Engineer: The target is alanyl-tRNA synthetase from Alphaproteobacteria, possibly a single domain of it: MFADQTLTPKEAVRVCALGTVAAGPMRYSELAGSVRHFCGRVMGPSLDLMGISIELLRYEGLVEAIDGQGMEDDALLTITDAGRRELYKLLTTRLRPSSDLTKLVITLKFRFLHLLDPKDQGKQIDMLLDVCESELVRFEDLRAASEKEGAPLLAWLDHDILQLRERLTWLERMRQSL

The starting minibinder is: SEEEEYELKRALKRILYKLIMRAMRLFEASPSADEADLEEIVRIYDQVMNIDATVDELLGLIRRVQQVIARLERANAQ

Computed backbone of the complex, before any changes:
Amino acid sequence: MFADQTLTPKEAVRVCALGTVAAGPMRYSELAGSVRHFCGRVMGPSLDLMGISIELLRYEGLVEAIDGQGMEDDALLTITDAGRRELYKLLTTRLRPSSDLTKLVITLKFRFLHLLDPKDQGKQIDMLLDVCESELVRFEDLRAASEKEGAPLLAWLDHDILQLRERLTWLERMRQSL
Amino acid sequence: SEEEEYELKRALKRILYKLIMRAMRLFEASPSADEADLEEIVRIYDQVMNIDATVDELLGLIRRVQQVIARLERANAQ
Repeated sequence: MFADQTLTPKEAVRVCALGTVAAGPMRYSELAGSVRHFCGRVMGPSLDLMGISIELLRYEGLVEAIDGQGMEDDALLTITDAGRRELYKLLTTRLRPSSDLTKLVITLKFRFLHLLDPKDQGKQIDMLLDVCESELVRFEDLRAASEKEGAPLLAWLDHDILQLRERLTWLERMRQSL
Repeated sequence: SEEEEYELKRALKRILYKLIMRAMRLFEASPSADEADLEEIVRIYDQVMNIDATVDELLGLIRRVQQVIARLERANAQ
């Protein structure tokens, strides 16, 4: 029985790894680095990036070595038929919108902002400015590194960057109005 | 003035975000980078996001991330 079909962070990393290696064989170190790069830009710097385990995918038969044995000799990895089926399954997983805790918290900050004194009201907007600005820098860095990616990702990144820039401008106006 | 200090902090944070991304690029490209480098980058990133950080603290964070960058650049040059 499946209680929740939204991907867990572990499953999202699995999608990234399988999708990356599906394009063609890659060395173990190259695949790990590519996954850390993409996930690190989207989520930001995190020690969770050290927990990305390509070896688990190999153990589960989703990728296999065609030159070398594994991590220790930087094996050349290719996706298996089982890996392609798993990738397709995870990519087509239904999205559940009710899991957006970050959006709830932000909305509550605005709902109850008036309960804070003016100095603390400013700090809440400044926190949102910091989050927005750091995300914009990360996504611009990802976009700059994505010149060879397919059109859907490029279109999404350009769209999302535009939205981040608009949000930054809006937050700046809100801050000044306080 | 308060307004000048506010604007300076925002400028310093923007510099830090870009330096952190540069450090991340070097870490990702380094065959000899270790977990301690990532730990330091993450600590710097967390401290940049602290709304109560002072100008002196932000300047200190710039020096710290520049040290990580220099270390990783030396490692990658080998």

Analyst: All structures and effects here are computed, and none has been confirmed by experiment.

Engineer: The first step changes the binder's glutamate 28 to lysine and glutamate 35 to serine. What happens?

Analyst: Predicted affinity falls sharply, so the start remains the parent sequence. Glu28, on helix 1, has a hydrogen bond to the target's His37 and a salt bridge to Arg41, and lysine loses both. Ser35, on helix 2, gives up contact with the target's Met50. Charge reversal near Arg41 is a plausible cause, though either substitution could contribute.

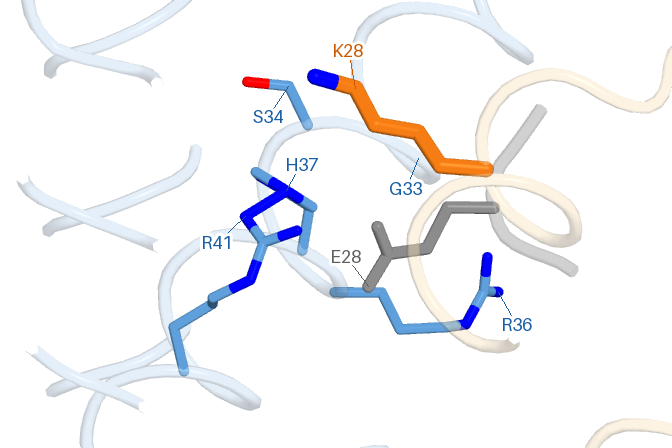
Glutamate 28 to lysine near the target's His37 and Arg41, with the old side chain gray, the new one orange and target residues blue. Here and below, any dashes link polar atoms that lie close in one sampled model; the text goes by what most predictions agree on, which may be fewer bonds.

Engineer: What about lysine 13 to phenylalanine with glutamate 28 to methionine?

Analyst: The pair is predicted to be very harmful. In the parent sequence, Lys13 pairs with the target's Asp130 and Glu28 with its Arg41. Neutral side chains can form neither salt bridge, but the variant has no reliable placement, so its contacts are unknown.

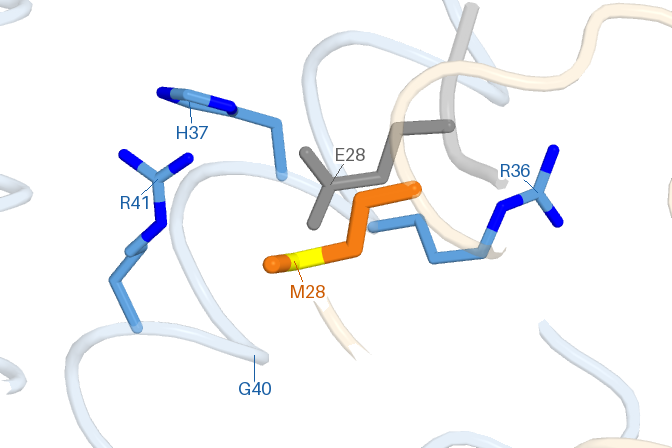
Glutamate 28 to methionine beside the target's Arg36, His37 and Arg41.

Engineer: And tyrosine 17 to histidine?

Analyst: Predicted affinity falls. Tyr17, on helix 1, lies against the target's Glu133, Ser134 and Val137 and hydrogen-bonds to the Asp130 backbone. Histidine keeps only Ser134 and Val137, suggesting that the smaller ring covers too little of this helix.

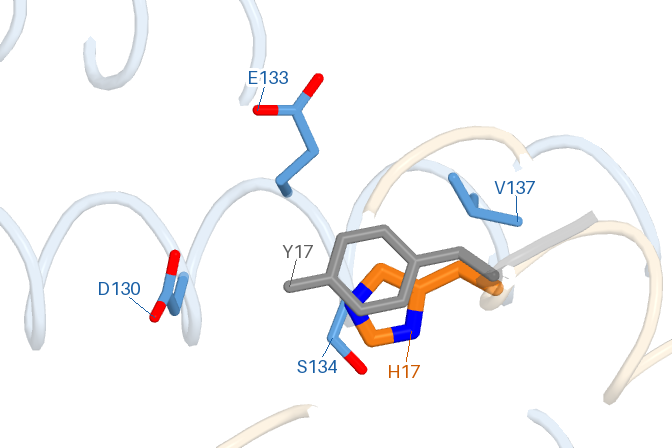
Tyrosine 17 to histidine with the target's Asp130, Glu133, Ser134 and Val137.

Engineer: How does arginine 25 to tyrosine fare?

Analyst: It is predicted to be harmful. Arg25 forms a salt bridge with the target's Asp141, whereas tyrosine only grazes Arg41. The binder's Met21 also loses Asp141. An uncharged ring seems a poor partner for that acid.

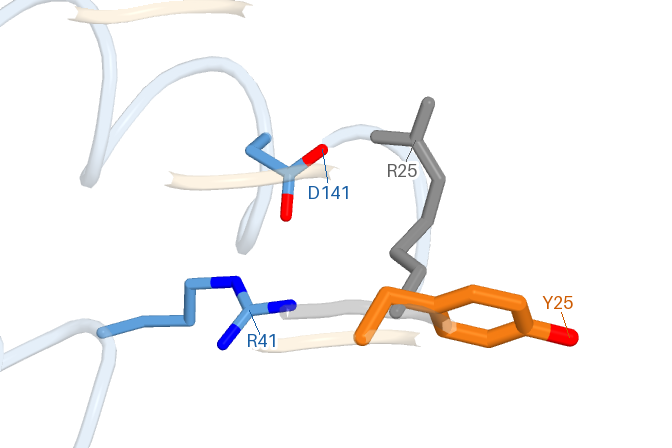
Arginine 25 to tyrosine near the target's Arg41 and Asp141.

Engineer: Suppose we change lysine 13 to glutamate and arginine 25 to lysine.

Analyst: Predicted affinity drops steeply, and the binder cannot be placed with confidence. Glu13 would face the target's Asp130 with a like charge, while Lys25 stays positive but has less reach toward Asp141. Repulsion is the likelier problem, though the effects are not separated.

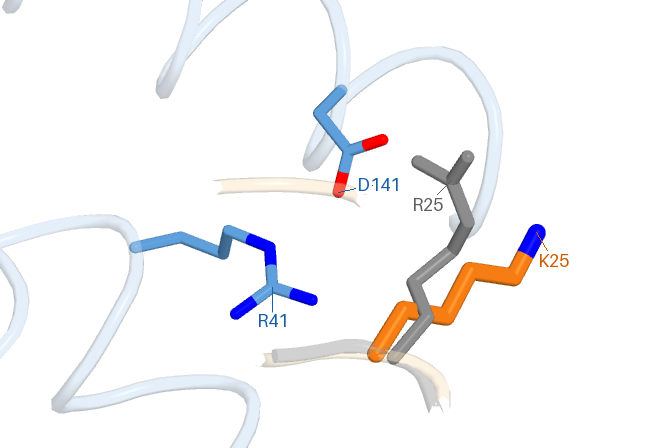
Arginine 25 to lysine, laid onto the earlier pose, near the target's Arg41 and Asp141.

Engineer: What does leucine 38 to tyrosine do?

Analyst: Predicted affinity rises, and this becomes the parent sequence. Leu38, on helix 2, touches the target's Leu47 and Met50. Tyrosine trades Leu47 for Arg36, Pro45 and Leu49, keeps Met50 and hydrogen-bonds to the Ser46 backbone. A broad ring with a polar tip appears to suit this loop region, even though the binder's Tyr17 loses its hydrogen bond.

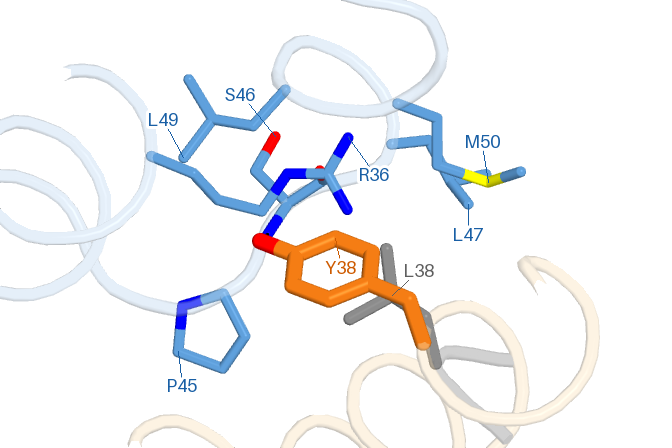
Leucine 38 to tyrosine among the target's Arg36, Pro45, Ser46, Leu47, Leu49 and Met50.

Engineer: What about methionine 24 to leucine?

Analyst: It is predicted to be harmless but no real help, so Met24 stays. Methionine touches the target's Gly40 and Pro45, and leucine touches Arg41 and Pro45. Either hydrophobic side chain seems able to cover the proline.

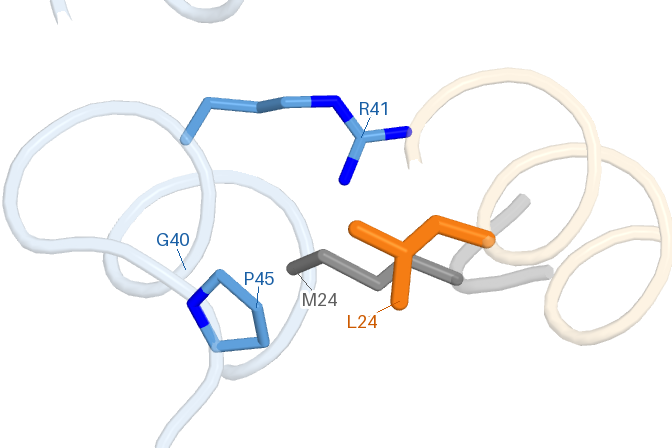
Methionine 24 to leucine beside the target's Gly40, Arg41 and Pro45.

Engineer: The next step combines methionine 21 to arginine with tyrosine 38 to lysine.

Analyst: Predicted affinity falls a long way, and no dependable binding arrangement emerges. Met21 rests against the target's Arg138 and Asp141, and Tyr38 against Arg36 and the nearby loop. Both substitutions put positive charge near a target arginine, and one removes the ring, so either may be responsible.

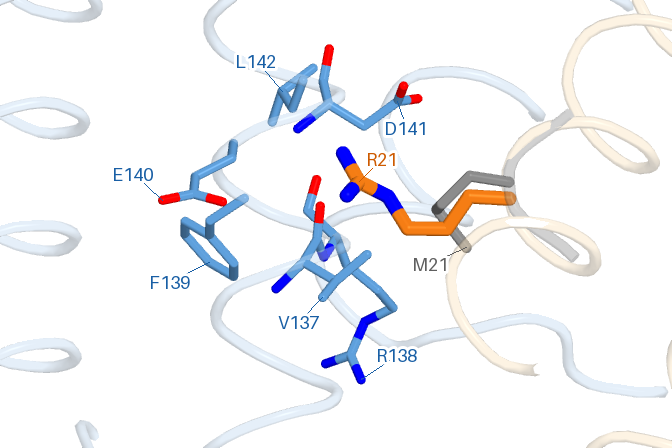
Methionine 21 to arginine, laid onto the earlier pose, near the target's Arg138 and Asp141.

Engineer: And phenylalanine 27 to histidine?

Analyst: Predicted affinity holds about level, and the parent sequence is unchanged. Phe27 leans on the target's Arg36, which histidine only brushes. That contact apparently contributes little.

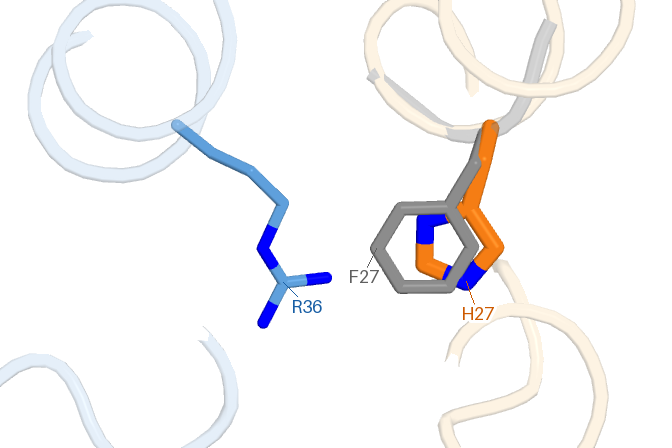
Phenylalanine 27 to histidine next to the target's Arg36.

Engineer: What happens with glutamate 28 to histidine?

Analyst: This substitution alone is predicted to be very harmful. The binder shifts, and His28 meets the target's Asp141, Ala144 and Ala145 instead of His37 and Arg41. New salt bridges form elsewhere, but the binder's Arg10 loses its bridge to the target's Glu133. Glu28 seems to hold the binder in register, consistent with both earlier replacements.

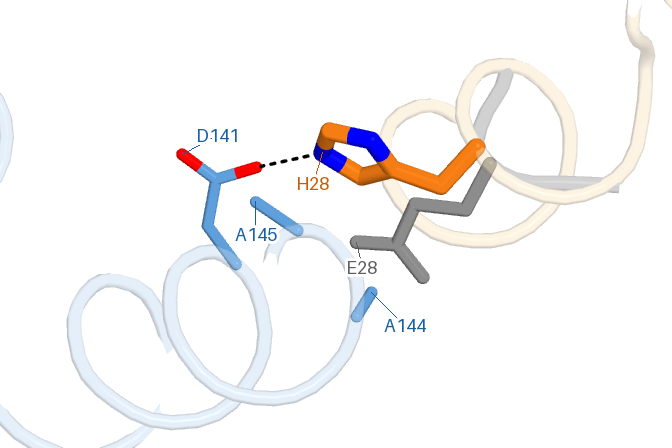
Glutamate 28 to histidine, with the old binder laid onto the new pose, near the target's Asp141, Ala144 and Ala145.

Engineer: How about lysine 13 to arginine with isoleucine 41 to aspartate?

Analyst: Predicted affinity falls heavily. Arg13 keeps the salt bridge to the target's Asp130, but the binder's Asp41 loses isoleucine's contact with the target's Pro45, and Tyr38 loses that proline too. I suspect the charge placed beside a nonpolar patch, although neither substitution appears alone.

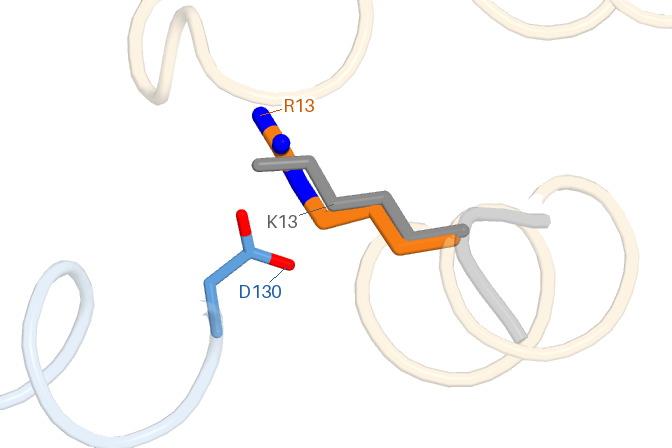
Lysine 13 to arginine beside the target's Asp130.

Engineer: What about tyrosine 6 to tryptophan and tyrosine 17 to tryptophan?

Analyst: Together they are predicted to be helpful, and both enter the parent sequence. Trp6 keeps the hydrogen bond to the target's Asp126 and now rests against Arg175. Trp17 adds the target's Asp130 to Glu133, Ser134 and Val137. Wider coverage there fits the histidine result, but the gain cannot be assigned to either ring.

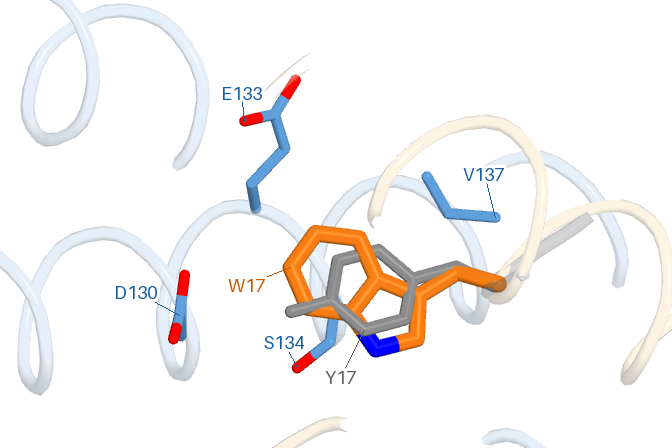
Tyrosine 17 to tryptophan along the target's Asp130, Glu133, Ser134 and Val137.

Engineer: And arginine 10 to methionine?

Analyst: Down goes the predicted affinity. Arg10, on helix 1, touches the target's Leu129 and forms salt bridges with Glu133 and Glu172. Methionine makes only glancing contacts with Leu129, Asp130 and Glu133. This acidic patch evidently favors a positive charge.

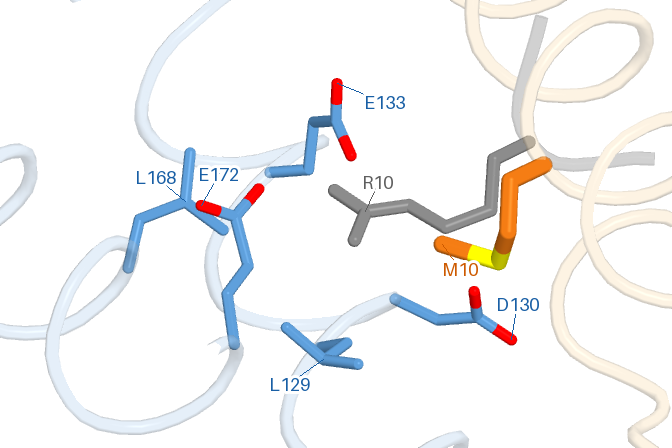
Arginine 10 to methionine near the target's Leu129, Glu133 and Glu172.

Engineer: What comes of methionine 24 to leucine with methionine 49 to phenylalanine?

Analyst: Predicted affinity rises, and both are carried forward. Leu24 keeps the target's Arg41 and Pro45 but loses Gly40. At the end of helix 2, Phe49 keeps the target's Asp130 and exchanges Val131 for Ser134. Leucine was neutral earlier, which points to the new ring, though that was in a different parent sequence. Some loop contacts disappear, so contacts alone do not explain the gain.

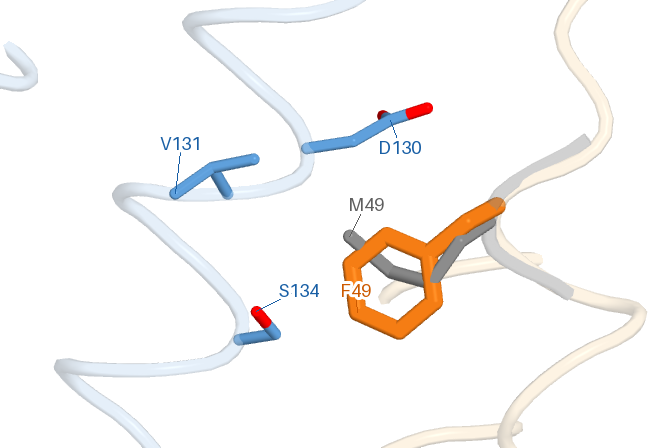
Methionine 49 to phenylalanine by the target's Asp130, Val131 and Ser134.

Engineer: How do tryptophan 6 to asparagine and phenylalanine 27 to tyrosine fare?

Analyst: The pair is predicted to be harmful and is dropped. Asn6 loses the hydrogen bond to the target's Asp126 and scarcely reaches Arg175, while Tyr27 only skims Arg36. Since His27 tolerated similar loosening, losing tryptophan is the likelier cause.

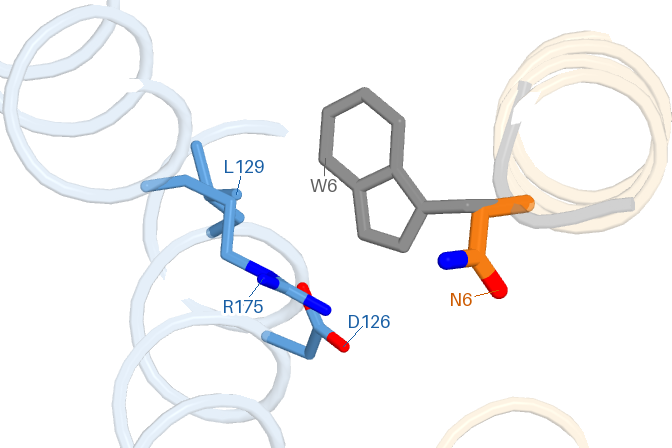
Tryptophan 6 to asparagine near the target's Asp126, Leu129 and Arg175.

Engineer: Which design is best overall?

Analyst: The one carrying Trp6, Trp17, Leu24, Tyr38 and Phe49, with a confidently modelled interface and predicted affinity far above the start: SEEEEWELKRALKRILWKLIMRALRLFEASPSADEADYEEIVRIYDQVFNIDATVDELLGLIRRVQQVIARLERANAQ

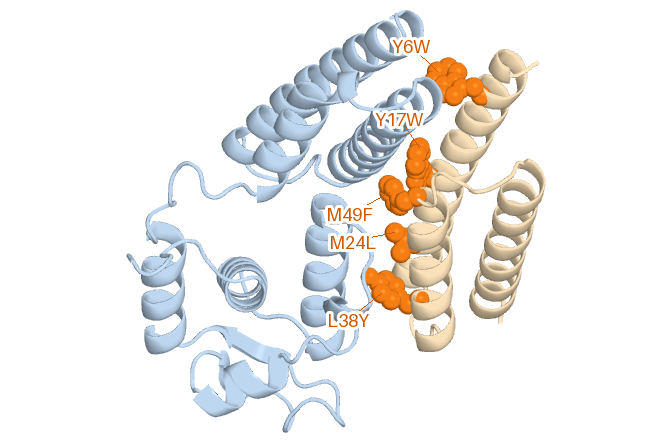
The final complex, with the target pale blue, the binder pale orange and side chains that differ from the start as orange spheres.

Engineer: What does this target want from a binder?

Analyst: The predictions favor matched charges along helix 1: the binder's Arg10, Lys13 and Arg25 facing the target's Glu133 and Glu172, Asp130, and Asp141 respectively, and Glu28 facing His37 and Arg41. They also favor large rings. Tyr38 against the target's loop has the clearest support, while Trp6, Trp17 and Phe49 help within paired substitutions. Binder position 24 accepts methionine or leucine, and position 27 tolerates histidine.

The predictions disfavor removing those salt bridges or shrinking the ring at 17. Less certainly, since the evidence comes from pairs, they also disfavor a small residue at 6 and charges at binder positions 21, 38 and 41.